Changing a minibinder against an HTH CENPB-type domain-containing protein from Pleosporaceae

Target sequence: MGDREAAIQAAISDIDASVFLSQRAAAKAYNIPQSTISTRIRGRQSNQDSHVYQQRLTLEQEDFLVQWILEEDARAFPPSHARAREMANRILRMNGDHRPVGKHWMAAFLKRNPRVASVVGRKIEAA

Starting binder: MPTSLEAYKALIKLAESDPGVPALSEEDYAELRSLYEAGNSLTAIFDAMMELREAARAAAEEEEQ

A model of the two together, with the target as the first chain:
């Protein structure tokens, strides 16, 4: 889920802050294989992330998408991940870019915009 | 539900940010403002903007012929 990933990120953060003298020391402290930490640091933002971190939308375009998500939530219709990607694709087509965004782009977008991370895909289960 | 002013401003900035497409006319922007003032949703105003941009592009292509 997120617990192993959270522990890995904490170990890396501690290494970056010089809490540990080495990756090995951090791995021992967090009970994580050193190879996991070294691979993550060496390949930080590797394969999948290079596709996901391509800046597909400008700042203005991302701001609009964020506002649209918040507006839909205010109307009690928080958009699904698929619906939010569809709107992003419409914005891209506006500028002549017909290459759709995928799930990895969507995940990165939510990381960049935590205000809407809890909104997208939220289920209404009150009944 | 009506669009908030903040969201409407974001849409107008979006419309103005693309210099590679024939600019919308002042009449086109007045149309978007009218839809906002009438209480339309952001999705409805965005759809209208997209239609206006498509019409502007089509007109530019015909003029080139």
């Amino acid at each position: 889920m997120g617990d192993r990933e959270a522990a890995i990120q904490a170990a890396i953060s501690d290494i970056d802050a010089s809490v540990f003298l080495s990756q090995r020391a951090a791995a021992k402290a967090y009970n994580i294989p050193q190879s996991t930490i070294s691979t993550r640091i060496r390949g930080r933002q590797s394969n999948q992330d290079s596709h996901v971190y391509q800046q597909r939308l400008t700042l203005e375009q991302e701001d609009f998408l964020v506002q649209w998500i918040l507006e839909e939530d205010a109307r009690a219709f928080p958009p699904s991940h698929a619906r939010a990607r569809e709107m992003a694709n419409r914005i891209l087509r506006m500028n002549g870019d017909h290459r759709p965004v995928g799930k990895h782009w969507m995940a990165a977008f939510l990381k960049r915009n935590p205000r809407v991370a809890s909104v997208v895909g939220r289920k209404i289960e009150a009944a | 539900m009506p669009t908030s002013l903040e969201a409407y401003k974001a849409l107008i900035k979006l419309a103005e940010s693309d210099p590679g497409v024939p600019a919308l006319s002042e009449e086109d922007y007045a149309e978007l403002r009218s839809l906002y003032e009438a209480g339309n949703s952001l999705t409805a105003i965005f759809d209208a903007m997209m239609e206006l941009r498509e019409a502007a592009r089509a007109a530019a292509e015909e003029e080139e012929q």

All structures and outcomes here are computed predictions, and none has been measured in the lab.

1. Applied to this binder, T43F/R53M is predicted to be detrimental to binding, so the reference (the best design so far) remains the starting sequence. Both changes sit in helix 3. F43 leans on target M87 and R90 but gives up threonine's hydrogen bonds to target W68 and E72, while M53 loses arginine's bond to the target M94 backbone. The new packing apparently doesn't repay those losses.

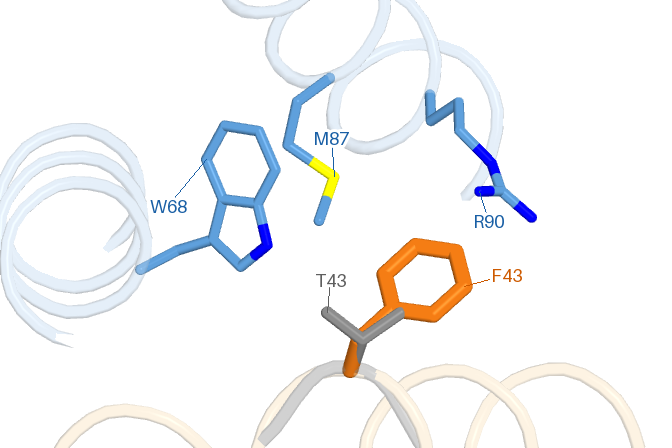
T43F near target W68, M87 and R90, with the old binder laid onto the new pose (old side chain gray, new orange, target residues blue). Only one of the repeated predictions is pictured each time, with dashes for its possible hydrogen bonds; the description keeps to bonds found in a majority of the models.

2. Here's the deal with M1W/E6T/F46V/R53M: predicted binding is worse than for the reference. In helix 3, F46 spans target F64, M87, R90 and I91, whereas the smaller valine reaches only the first two. W1 keeps the contact with target R75, but T6 leaves target Q67 and M53 again loses the backbone bond, so several losses may contribute.

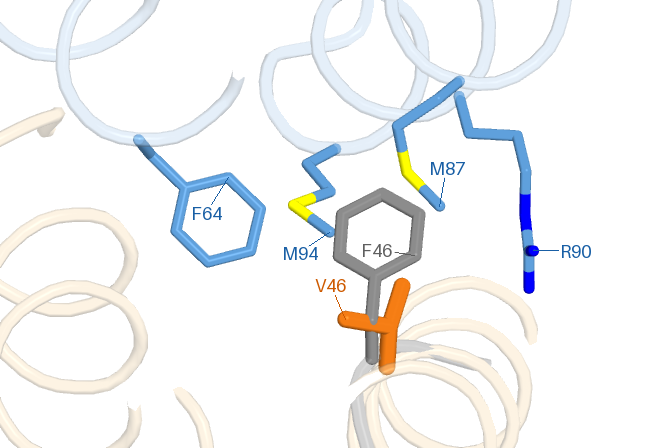
F46V with target F64, M87, R90 and M94, the old binder laid onto the new pose.

3. The M1R/A7P/S41T/D47E variant is expected to associate less readily than the reference. E47 preserves the salt bridge to target R90, but the binder's N-terminal end loosens from target Q67, E71 and R75. Proline may distort helix 1, and R1 may be repelled by target R75.

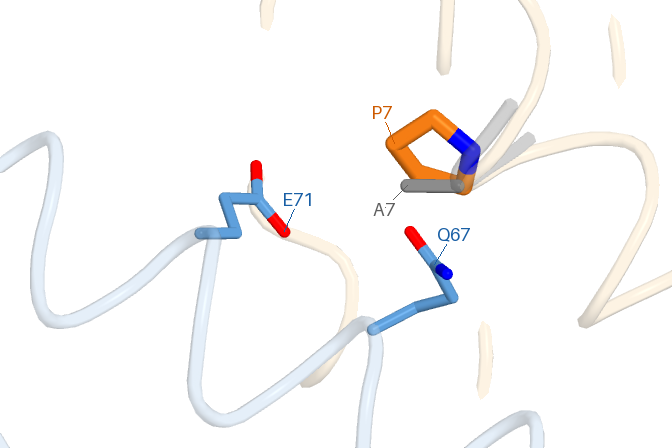
A7P beside target Q67 and E71.

4. E6N/F46M is predicted to hurt binding. M46 reaches the same four target residues as phenylalanine, yet N6 only grazes target Q67, and binder L42, T43 and M50 each lose a contact. A flexible methionine may support the surrounding interface less well than a rigid ring.

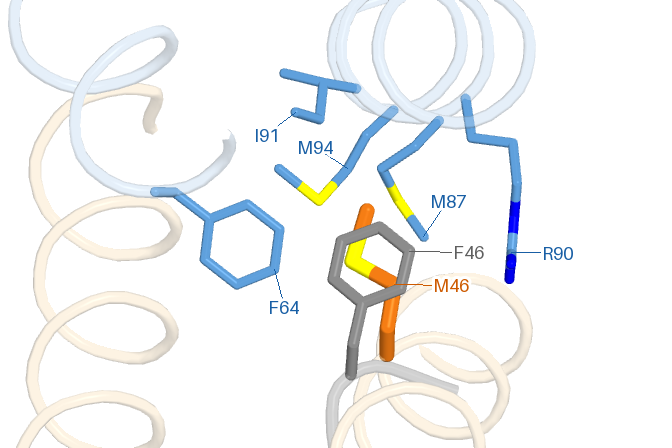
F46M among target F64, M87, R90, I91 and M94.

5. With E6L/L11A/L14F/M49H, modelled binding is about the same, and the reference stays. In helix 1, A11 still meets target F64 and the larger F14 adds target I91, while H49 in helix 3 mostly leaves target M94. Gains and losses in hydrophobic packing may cancel.

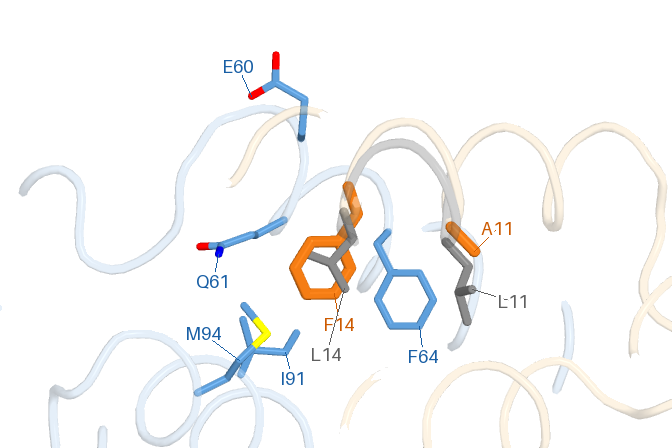
L14F and L11A with target Q61, F64, I91 and M94.

6. M49G/R53Q is expected to engage the target less readily than the reference. Glycine removes most of the packing against target M94 from position 49, and Q53 no longer bonds to that residue's backbone. Glycine may also weaken helix 3, and new contacts from binder V21 and M50 don't seem to compensate.

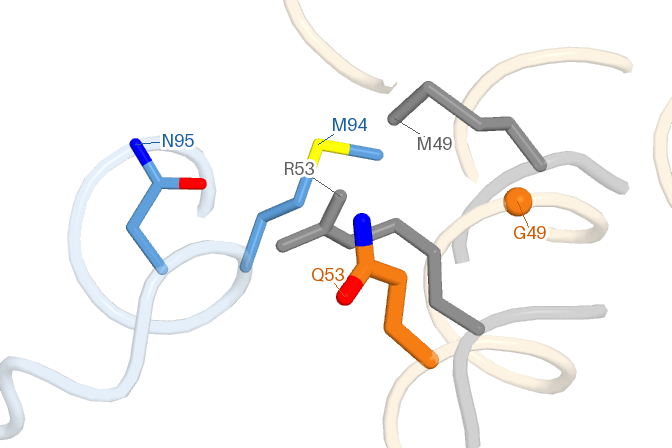
R53Q and M49G beside target M94 and N95.

7. Applied to the reference, A7M/L42E/F46D/M49F is predicted to be severely detrimental to binding. No reliable bound arrangement emerges, so the new contacts are unknown. Binder L42 and F46 had covered target F64, W68, M87 and I91, and burying two carboxylates on that greasy surface is probably costly.

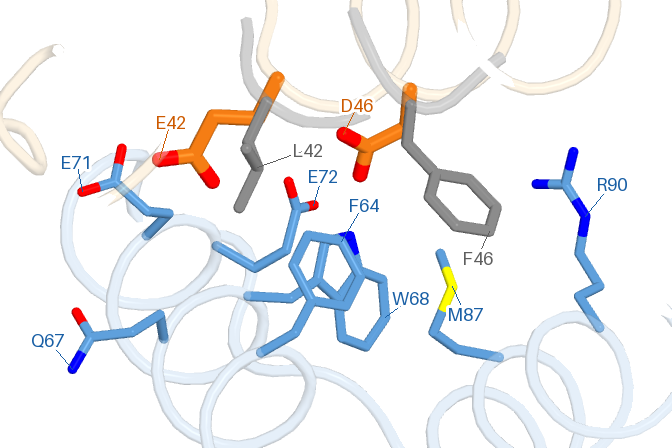
F46D and L42E laid onto the reference pose, near target F64, W68, E71 and M87.

8. Here's how A7Y/S17K/T43V/F46W fares: computed binding is far worse, and the binder cannot be placed with confidence. Valine lacks the hydroxyl that T43 offered target W68 and E72. Tyrosine and tryptophan may also be too bulky where A7 met target E71 and F46 met target F64.

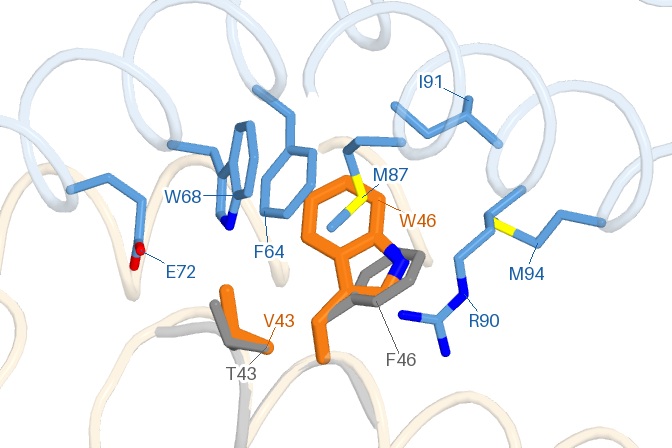
F46W and T43V laid onto the reference pose, near target F64, W68, E72 and M87.

9. S4G/E6D/L11P/R53K is expected to associate far less readily than the reference. The binder shifts, its N-terminal end lets go of target Q67, E71 and R75, and K53 scarcely reaches target M94. P11 still touches target F64, but a proline inside helix 1 plausibly disrupts the backbone that positions its neighbours.

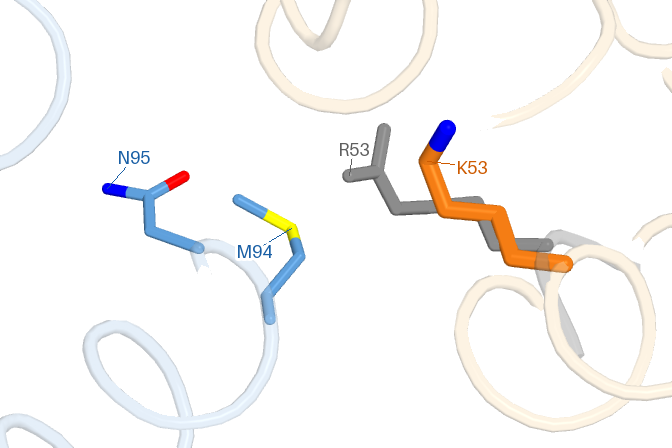
R53K beside target M94 and N95.

10. A7S/V21D/T43Y/F46R is predicted to be very damaging to binding. With no trustworthy pose, any explanation rests on the old contacts. Arginine would bring charge to the hydrophobic patch around target F64 and I91, and tyrosine is probably too long to reproduce the hydrogen bonds of binder T43.

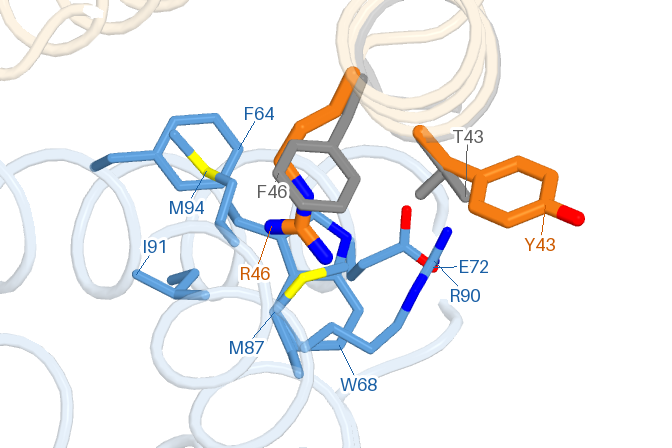
F46R and T43Y laid onto the reference pose, near target F64, W68, E72 and I91.

11. Here's the deal with D18F/P19T/G20V/M50E: predicted binding is better, and this becomes the reference. The loop after helix 1 previously just brushed the target. Now F18 rests on target M94 and N95, while T19 and V20 both make backbone hydrogen bonds to that asparagine. In helix 3, E50 keeps contact with target M94 and adds a salt bridge to target R90. Either region, or both, could supply the gain.

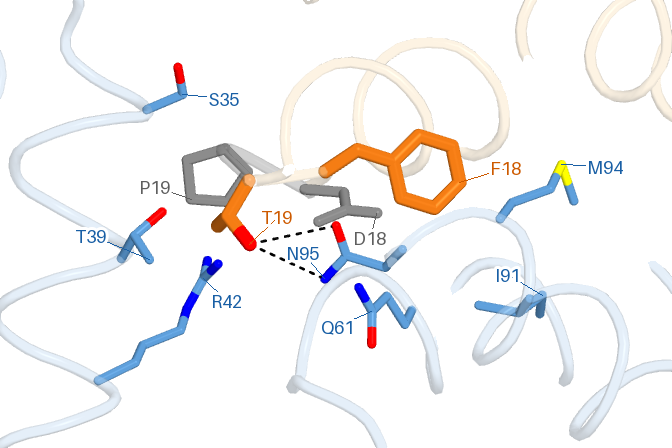
D18F and P19T near target I91, M94 and N95, the old binder laid onto the new pose.

12. F18M/T19E/V20N/A55E is expected to associate about as readily as the new reference and isn't kept. M18 preserves the packing on target M94 and N95. The loop's hydrogen bonds to target N95 disappear, but E19 finds a salt bridge with target R42, which may offset them.

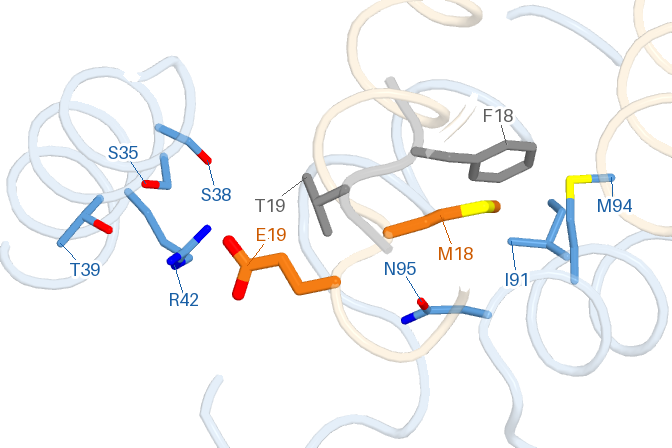
F18M and T19E with target R42, M94 and N95.

13. Applied to the reference, S4P/E6R is predicted to benefit binding, and both changes carry forward. P4 replaces serine's hydrogen bond to target E71 with packing, and R6 only skims target Q67, to which E6 was hydrogen bonded in the reference. These contacts don't explain the gain. Proline might steady the start of helix 1, or arginine might suit the acidic target surface nearby.

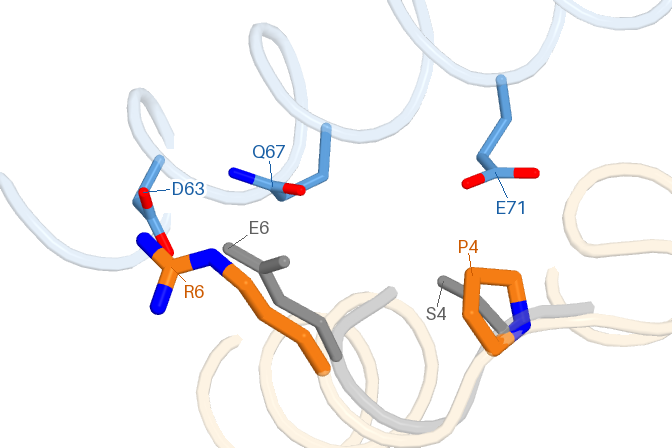
E6R and S4P with target D63, Q67 and E71.

14. With P4R/T19Y/V20H/L42I, modelled binding is worse. R4 gains a backbone hydrogen bond to target E71, but the bulky Y19 and H20 lose the bonds to target N95. The beta-branched I42 also misses target W68, which leucine reached, so the cost may come from either site.

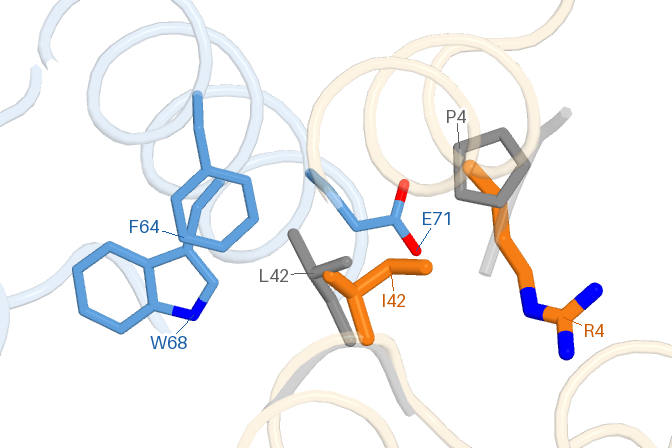
L42I and P4R with target F64, W68 and E71, the old binder laid onto the new pose.

15. M1P/K9Q/K13R/T19P is expected to bind less readily than the reference. Position 13 trades packing on target E60 for a salt bridge with target D63, P1 loses target A74, and the loop's hydrogen bonds to target N95 vanish. P19 has neither a backbone NH nor a hydroxyl, and unlike E19 it offers no salt bridge in exchange, making it a plausible contributor.

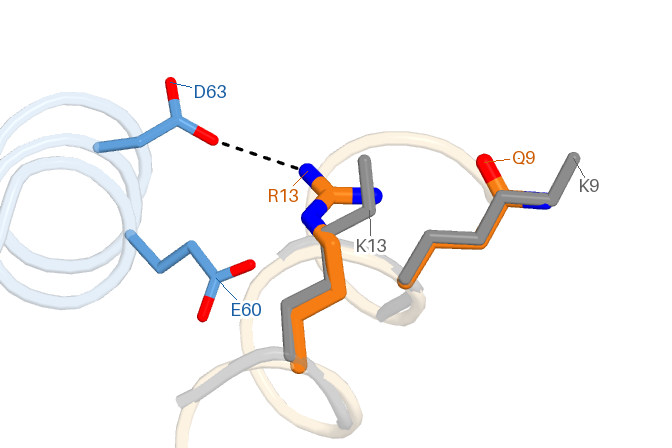
K13R and K9Q with target E60 and D63.

16. E16K/D47E is predicted to be neutral for binding, leaving the reference unchanged. Position 16 in helix 1 has no lasting target contact either way. Both acids at 47 pair with target R90, suggesting that this salt bridge tolerates an extra methylene.

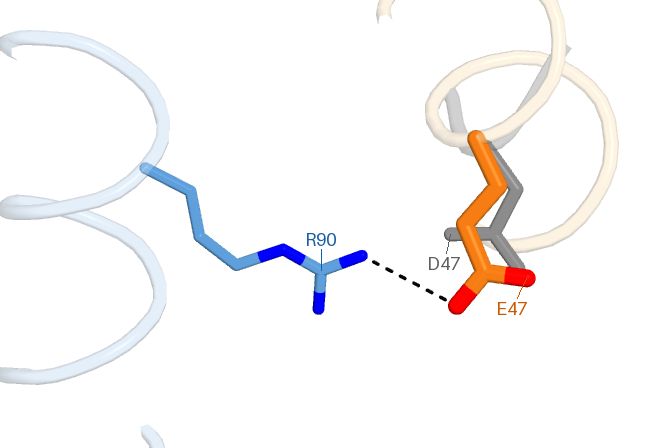
D47E beside target R90.

17. Here's how K13A/E64A fares: computed binding is about the same, and it isn't kept. A13 touches target E60 just as lysine did, so the long charged side chain seems dispensable. Binder position 64, at the end of helix 3, stays off the interface.

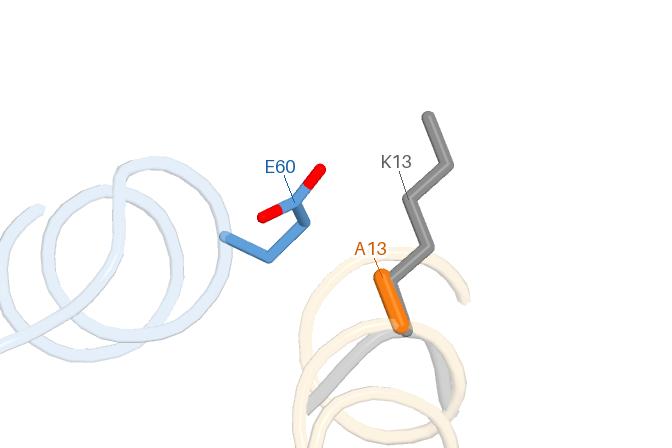
K13A beside target E60.

18. E51R/A59E is expected to associate about as readily as the reference, which stays. Neither helix 3 position holds a target contact before or after, which probably explains why even a charge reversal is tolerated.

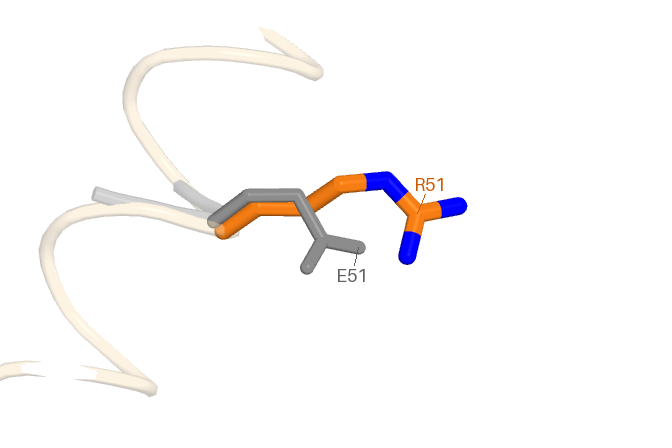
E51R, with no target residue near enough to draw.

19. Applied to the reference, L42F/T43M is predicted to be detrimental to binding. F42 keeps target F64 and W68 but loses target E71, and M43 swaps the hydrogen bonds to target W68 and E72 for contact with target M87. As in trial 1, replacing that hydroxyl with hydrophobic bulk looks unfavorable, though neither trial isolates it.

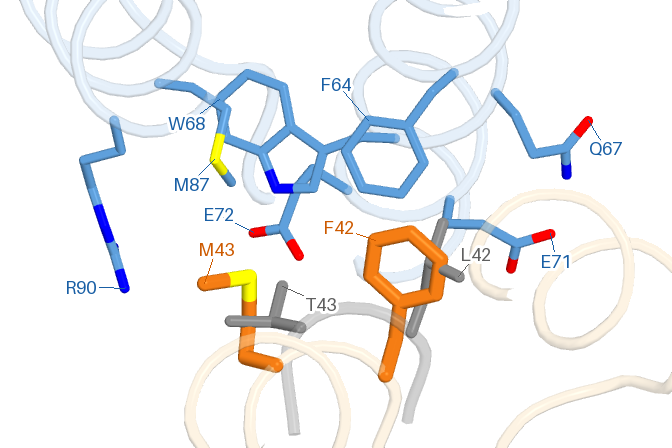
L42F and T43M with target F64, W68, E71, E72 and M87.

The best design is the trial 13 variant, which carries S4P/E6R/D18F/P19T/G20V/M50E and is predicted to bind far better than the start, with a confidently modelled interface.

Final binder: MPTPLRAYKALIKLAESFTVVPALSEEDYAELRSLYEAGNSLTAIFDAMEELREAARAAAEEEEQ

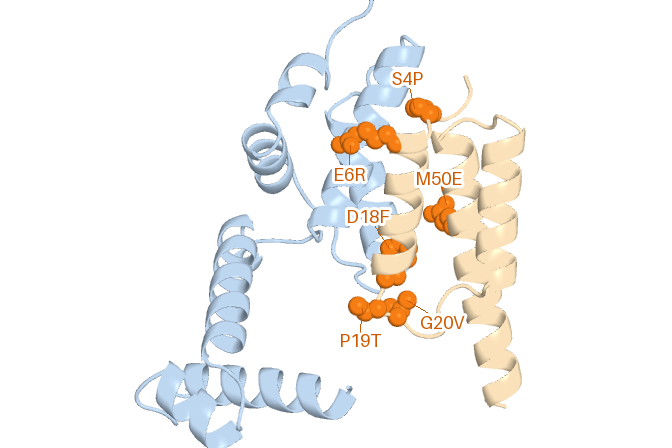
The final complex, with the target pale blue, the binder pale orange and side chains that differ from the start as orange spheres.

So what does this target want? The predictions favor hydrophobic cover for target F64, W68, M87, I91 and M94, supplied by binder L11, L14, F18, L42, F46 and M49. Around that core they favor a small hydroxyl side chain at 43 for target W68 and E72, acids at 47 and 50 for target R90, and arginine at 53 for the target M94 backbone. They also favor a loop that bonds to target N95, as T19 and V20 do, and the P4/R6 pair at the start of helix 1.

Since changes came in groups, the warnings are inferences. The predictions argue against charge at binder positions 42 and 46, replacing F46 or T43, proline at 7 or 11, and giving up contacts with target M94 or N95 without a substitute. The outlying binder positions 16, 51, 55, 59 and 64 appear to tolerate changes of charge, with little predicted effect on binding.